# Substitutions in a minibinder against HapK

The target was the REDY-like protein HapK from the Terrabacteria group: MPVVFFLNKLRDGVDPDAYEKWIREVDYPTARALPQIKSYVVAKIDGTLDGKPSPYPYIERVEITDLAEYQAALANGEGMEDFFNQWSSFVGESIAVHGEEIE

The starting binder, and first parent, was: MNVKILQIALGALVNFAKRPLTRKEARAVKRLTRELEPILAKYDALAPGDDAGRAVVDKEAQVTFKETKVVLRSLLKKFLAQRQ

Predicted complex (target, then binder):
Amino acid sequence: MPVVFFLNKLRDGVDPDAYEKWIREVDYPTARALPQIKSYVVAKIDGTLDGKPSPYPYIERVEITDLAEYQAALANGEGMEDFFNQWSSFVGESIAVHGEEIE
Amino acid sequence: MNVKILQIALGALVNFAKRPLTRKEARAVKRLTRELEPILAKYDALAPGDDAGRAVVDKEAQVTFKETKVVLRSLLKKFLAQRQ
């Protein structure tokens, strides 16, 4: 099953509660309206198992239909530029990776 | 132009190039890739928090991408329409 993960760190000074509200009110509805996205969740990472802060406090998991079609939908969708400008106002560093879930 | 969108667009072009393409499509993919890669390299070269440098690259991208954006969006829309 094809998946994309985003490993995210917020910009300095961003309120995590404001970001999480934006996730619920804008991010989730936007992502879940796309036919190329089968499932989308964001995990808040409380820390490493040995009790240290995570270098990426938020991880997005995106279950997708097809990588190229997912990428095309994000790059070309109506309103996607405004969406990503909003996302970038919260997220300062992001590593995006893709692969297959081992079933 | 948002950098994440540009990264995703380049990825789409790379992955579509793995499929059978017409000669026109292959030329369009090659042209768009050649125009996107230098812009992304300039963004990648910026130090974290370099807002002034980011603004310069943003202006260059906007100028370079004016016509390219139309061709890119048309190509990607065509690929998505095959999934009706």

All structures and binding effects here were computed, and would need confirming by experiment.

## Helix 1 and the target surface from Gln71 to Phe84

When Ala12 to Leu, Arg73 to Tyr and Leu80 to Lys were introduced into the parent, predicted binding declined sharply. Binder Ala12, in helix 1, had rested against target Gln71 and hydrogen-bonded to it through the backbone. Leucine may have crowded that close approach, though the two helix 3 substitutions could also have mattered. The parent was kept.

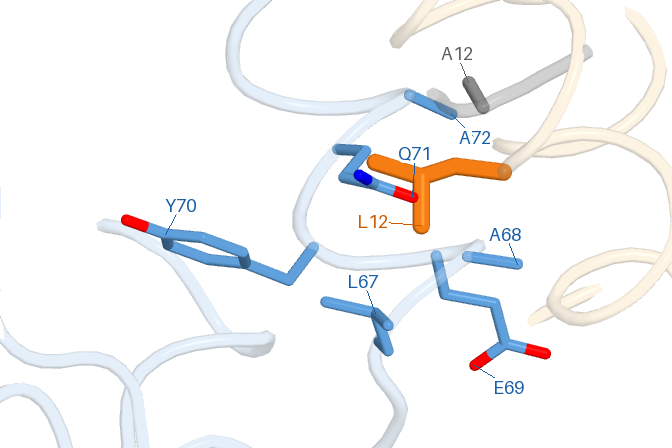
Ala12 to Leu on the parent's pose, with the old side chain gray, the new one orange and target residues, including Ala68, Gln71 and Ala72, blue. Only one of the repeated predictions is pictured each time, with dashes for its possible hydrogen bonds; some don't hold up in repeat predictions, and the text doesn't count them.

Once Lys4 to His, Ala9 to Val and Arg73 to Tyr were made, binding was expected to fall far below the parent's. Binder Lys4 had lain against target Phe84 and Trp87, while binder Ala9 only grazed target Ala75. Histidine perhaps could not follow those aromatic rings as lysine's flexible chain had.

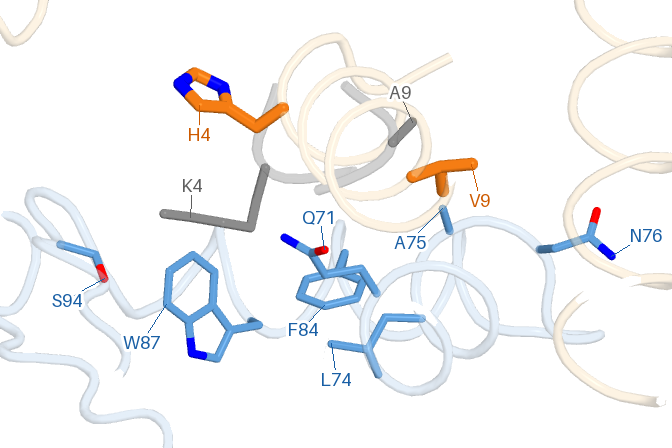
Lys4 to His and Ala9 to Val on the parent's pose, near target Ala75, Phe84 and Trp87.

The modelled interaction of the mutant with Ala12 to Val, Arg19 to Ala and Leu80 to Lys lost much of its strength. Binder Arg19, in a loop, had formed salt bridges with target Asp66 and Glu69. Alanine could not replace them, and branched valine may have fitted poorly against target Gln71.

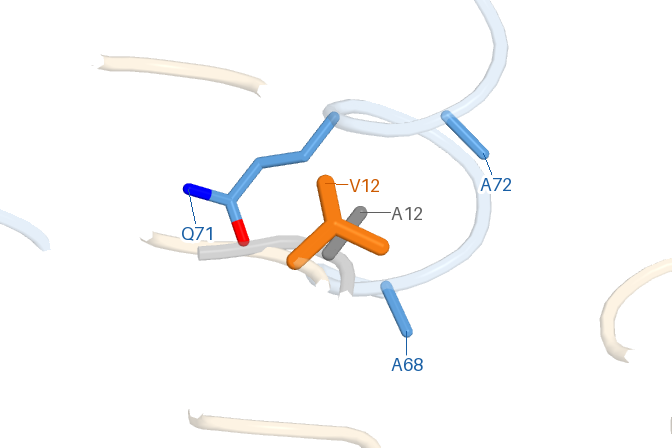
Ala12 to Val beside target Ala68, Gln71 and Ala72.

In the mutant with Ile5 to Glu, Ala12 to Glu and Lys69 to Phe, predicted recognition of the target was far poorer. Binder Ile5 had contacted target Glu81 and Phe84, and binder Lys69 had paired with that glutamate. Adding negative charge there while removing positive charge plausibly caused repulsion.

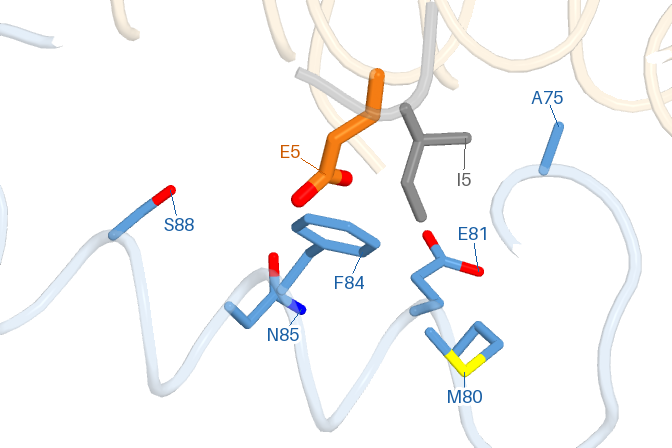
Ile5 to Glu on the parent's pose, near target Glu81 and Phe84.

When Gly11 to Ser, Ala12 to His and Leu76 to Asn were introduced, computed binding dropped steeply. The binder's small Gly11 and Ala12 had faced target Gln71, and its Leu76 had covered target Ala72 and Asn76. Added bulk on helix 1 or lost hydrophobic surface on helix 3 could have been responsible.

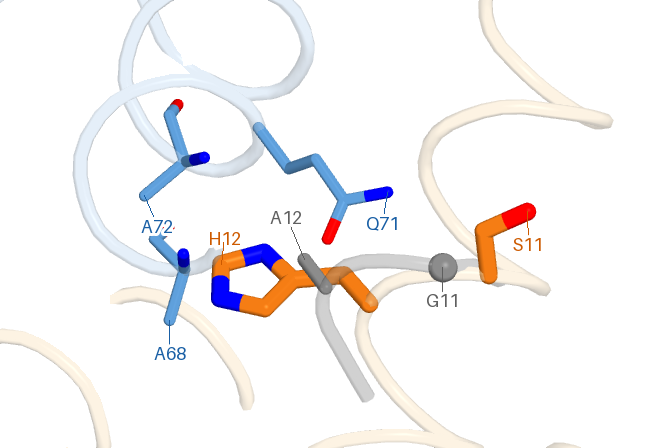
Gly11 to Ser and Ala12 to His beside target Ala68, Gln71 and Ala72.

## The ends of the interface

With Asn2 to Gly and Asn15 to Arg, binding was expected to decrease greatly. In the binder's opening loop, Asn2 had hydrogen-bonded to target Asn85, Ser88 and the Phe84 backbone, while binder Asn15 had bonded to target Gln71. Glycine lacked a side chain, and arginine was probably too long to imitate a short amide.

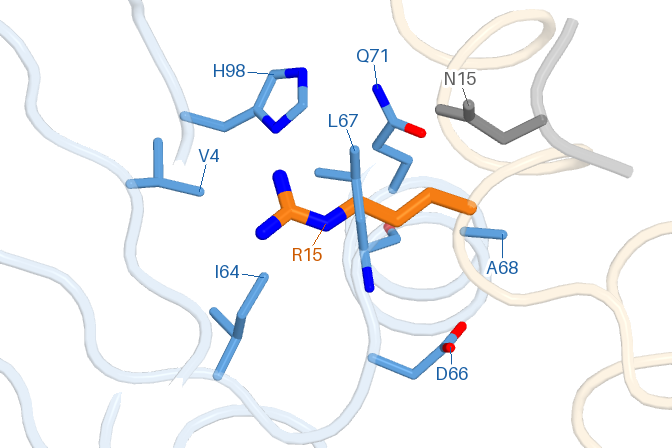
Asn15 to Arg on the parent's pose, near target Leu67, Ala68 and Gln71.

The predicted interaction of the mutant carrying Asn2 to Tyr, Lys69 to Asn and Leu80 to His was much weaker than the parent's. Tyrosine was unlikely to reproduce the hydrogen bonds of binder Asn2, and neutral asparagine could not keep the salt bridge to target Glu81.

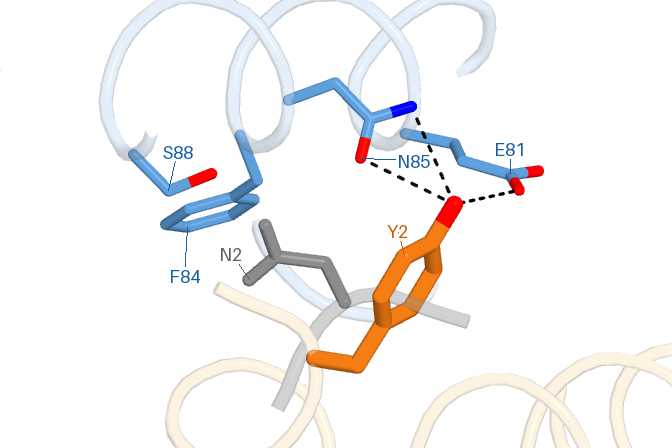
Asn2 to Tyr beside target Phe84, Asn85 and Ser88.

In the mutant with Ala12 to Met, Arg73 to Leu and Arg83 to Glu, modelled recognition was much poorer. Binder Arg83, at the end of helix 3, had formed a salt bridge with target Glu69, which glutamate would tend to repel. Every larger residue tried at binder position 12 had fared badly, suggesting limited room, although none was tested alone.

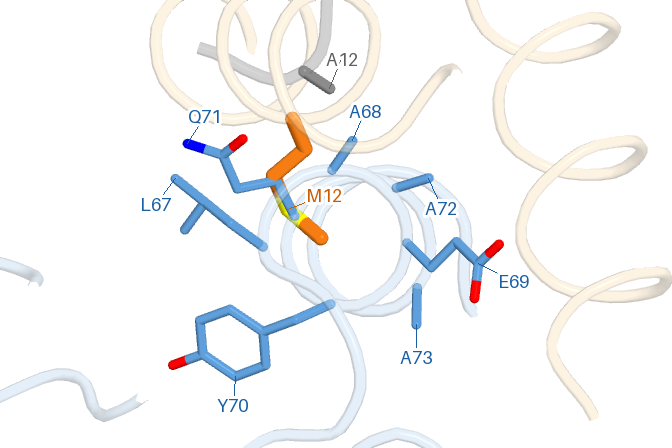
Ala12 to Met on the parent's pose, near target Ala68, Gln71 and Ala72.

When Phe16 to Pro, Arg19 to Phe and Arg73 to Lys entered the parent, predicted binding fell heavily. Binder Phe16 had covered target Ala68 and Ala72. Proline removed that ring and may have distorted helix 1, while phenylalanine at position 19 offered no charge to target Asp66 and Glu69. The lysine, facing target Asn76, conserved arginine's charge.

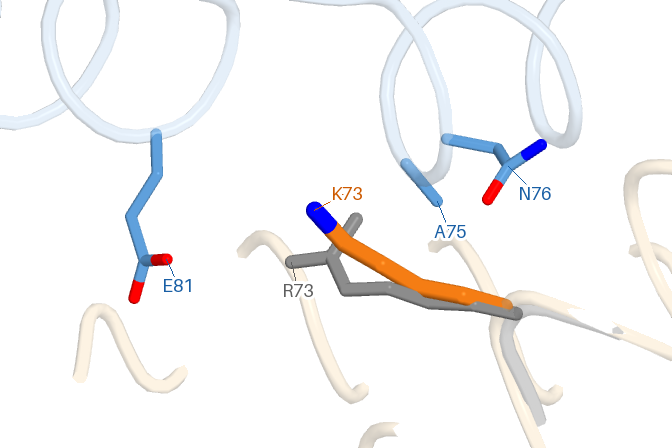
Arg73 to Lys beside target Ala75, Asn76 and Glu81.

Once Lys4 to Glu, Lys69 to Tyr and Arg73 to Gln were combined, binding was expected to decrease substantially. The binder lost positive charge, including its partner for target Glu81, and glutamate probably suited the rings of target Phe84 and Trp87 less than lysine had. The starting design remained the parent.

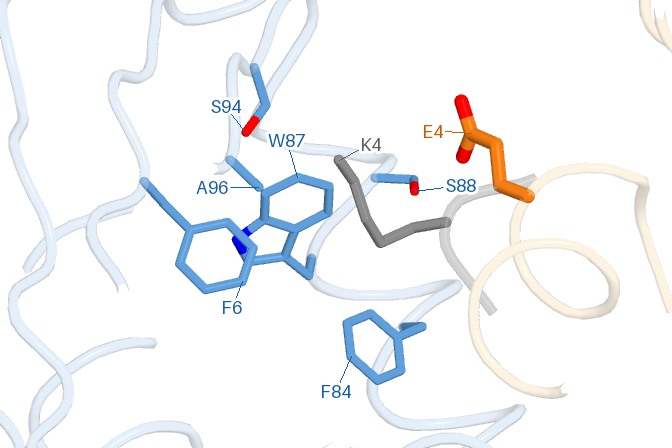
Lys4 to Glu on the parent's pose, near target Phe84 and Trp87.

## The hydrophobic patch around target Leu74

The computed interaction of the mutant with Ile8 to Met and Arg73 to Lys gained strength over the parent. In helix 1, Met8 kept isoleucine's contacts with target Gln71 and Leu74, left Phe84, and reached Phe6 and Ala75. Binder Lys73 still touched target Asn76, and binder Ile5 gained target Met80, although binder Lys69 lost its salt bridge. Broader hydrophobic packing may have helped, but neither substitution was isolated. This mutant became the parent.

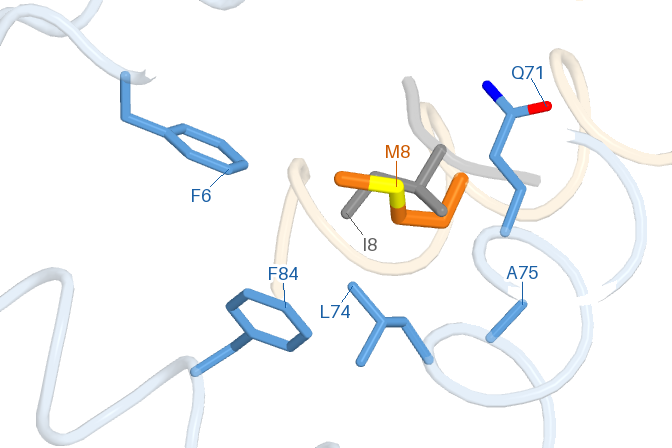
Ile8 to Met among target Phe6, Gln71, Leu74, Ala75 and Phe84.

In the mutant with Met8 to Ser, Gly11 to Leu and Arg83 to Tyr, predicted recognition was far poorer. Small, polar serine probably left target Phe6 and Leu74 uncovered. Leucine may also have crowded target Gln71, and tyrosine removed a positive charge beside target Glu69.

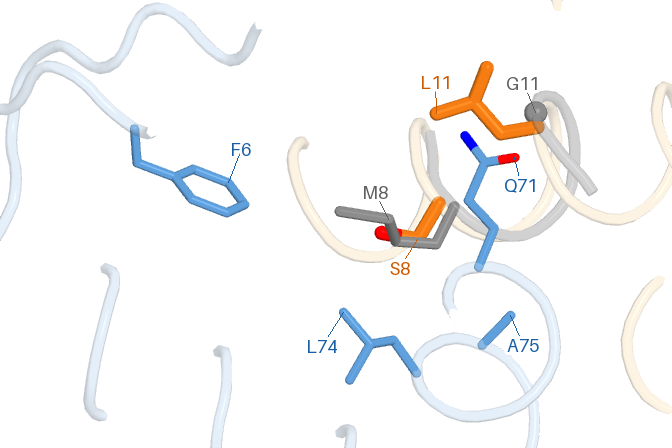
Met8 to Ser and Gly11 to Leu on the parent's pose, near target Phe6, Gln71 and Leu74.

When Met8 to Leu, Gly11 to Arg and Lys77 to His were introduced, modelled binding declined severely. Binder Gly11 and Lys77 had only brushed target Gln71 and Asn76, respectively, and position 8 stayed hydrophobic, so the old contacts explained little. Arginine's bulk or leucine's shape may have interfered. The parent was unchanged.

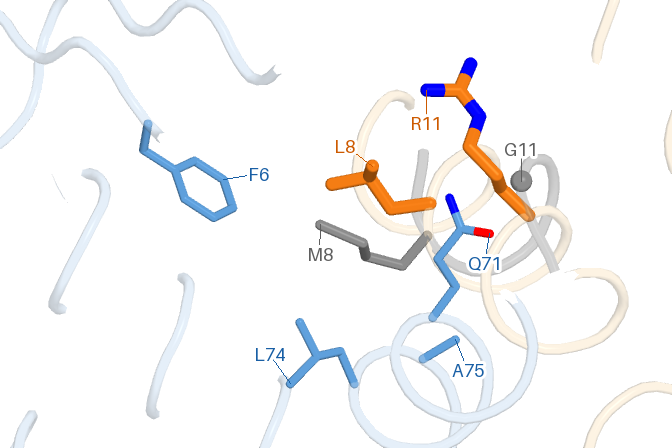
Met8 to Leu and Gly11 to Arg on the parent's pose, near target Gln71, Leu74 and Ala75.

## Helices 1 and 3 between target Glu69 and Glu81

Once Met8 to Ile, Arg27 to Lys and Leu80 to Glu were made, binding was expected to rise far above the parent's. Binder Ile8 regained target Phe84, while Lys27, in binder helix 2, made no lasting contact. Binder Glu80 hydrogen-bonded to target Gln36, despite the like charge of nearby Glu69. Binder Asn15, Phe16 and Phe65 gained packing against target Leu67, Ala72 and Glu81, respectively, as binder Lys73 and Leu76 lost theirs against target Asn76. Since position 8 had merely reverted, Glu80 was a plausible, unproven contributor. All three substitutions were carried forward.

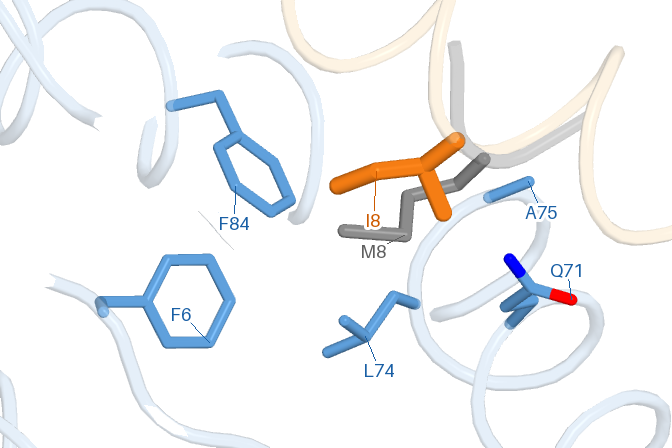
Met8 to Ile among target Phe6, Gln71, Leu74 and Phe84.

The predicted interaction of the mutant with Arg19 to Lys, Asp44 to Glu and Gln62 to Arg was stronger than the parent's. Binder Lys19 kept the salt bridge to target Asp66 but not Glu69, and binder Glu44 had no steady partner. Arg62, in helix 3, took over the bridge to target Glu81 from binder Lys69, perhaps with better geometry. Binder Leu76 and Arg83 also gained contact with target Gln36 and Thr65, respectively. This became the new parent.

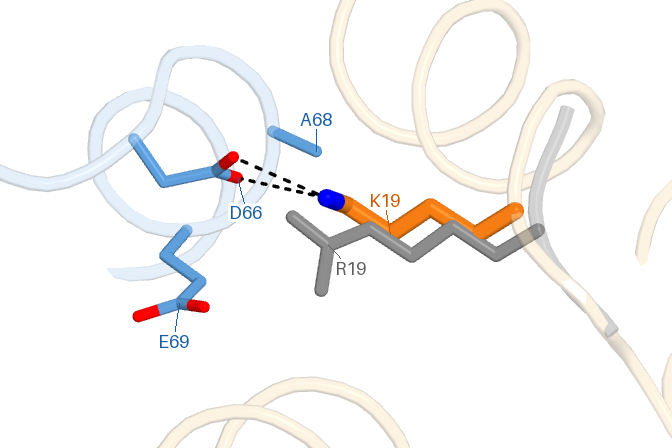
Arg19 to Lys beside target Asp66, Ala68 and Glu69.

In the mutant with Ile8 to Arg, Phe16 to Ile and Leu72 to Asp, computed recognition was much poorer. Binder Ile8 had nestled against target Leu74 and Phe84, and binder Phe16 and Leu72 against target Ala72. Burying charges on these nonpolar surfaces was probably costly, and the mutant was set aside.

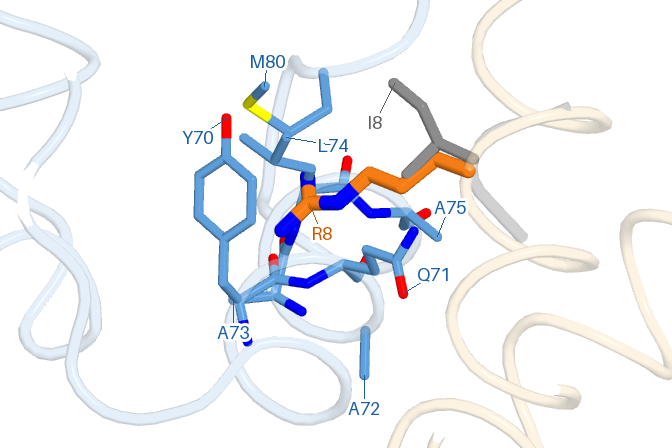
Ile8 to Arg on the parent's pose, near target Gln71, Leu74 and Met80.

When Met1 to Arg, Lys69 to Val and Lys73 to Leu were introduced, predicted binding declined sharply. Binder Arg1 gained a hydrogen bond to target Ser88, and binder Val69 and Leu73 both touched target Asn76, though position 69 lost its backbone hydrogen bond there. Meanwhile, binder Asn2 lost its hold on target Phe84 and Asn85, which may have outweighed the new contacts. The parent was retained.

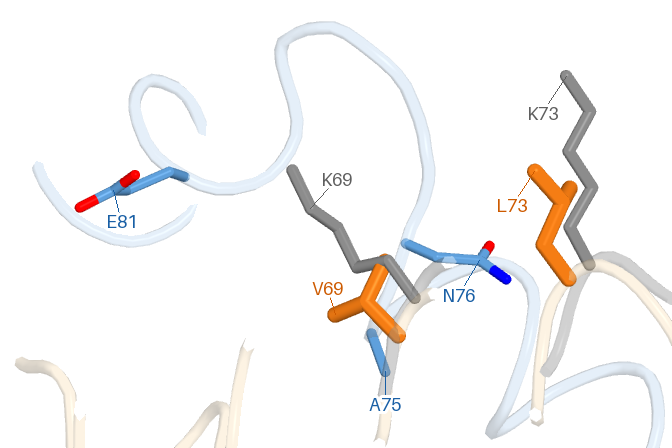
Lys69 to Val and Lys73 to Leu beside target Ala75, Asn76 and Glu81.

## The whole interface

The best design, predicted to bind far better than the start, carried Arg19 to Lys, Arg27 to Lys, Asp44 to Glu, Gln62 to Arg, Arg73 to Lys and Leu80 to Glu: MNVKILQIALGALVNFAKKPLTRKEAKAVKRLTRELEPILAKYEALAPGDDAGRAVVDKEARVTFKETKVVLKSLLKKFEAQRQ

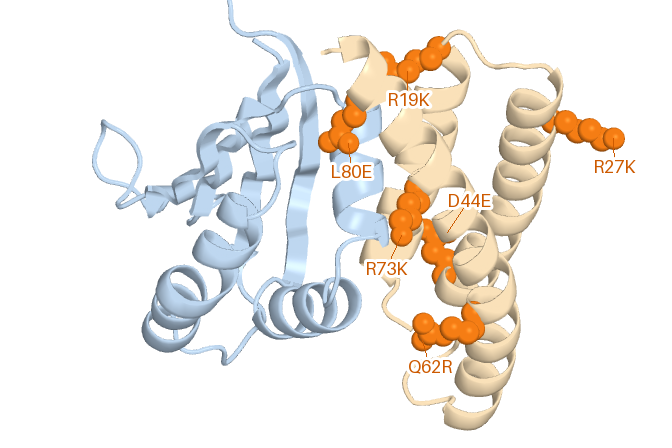
The final complex, with the target pale blue, the binder pale orange and side chains that differ from the start as orange spheres.

The predictions favored a hydrophobic center, with binder Ile5 and Ile8 on the target's Leu74, Met80 and Phe84 patch, and binder Phe16, Leu72 and Leu76 around target Ala72. Methionine was also accommodated at position 8, while small residues appeared preferable at positions 11 and 12, facing target Gln71.

Around that center, they favored hydrogen bonding from binder Asn2 to target Phe84, Asn85 and Ser88, from binder Asn15 to target Gln71, and from binder Glu80 to target Gln36. Positive side chains at binder positions 19, 62 and 83 matched target Asp66, Glu69 and Glu81, and binder Lys4 lay along target Phe84 and Trp87.

Although substitutions always came in groups, the predictions argued against bulk at binder positions 11 and 12, charged or polar residues in the hydrophobic center, proline in helix 1, disturbing Asn2, and removing positive charge opposite the target's acidic residues.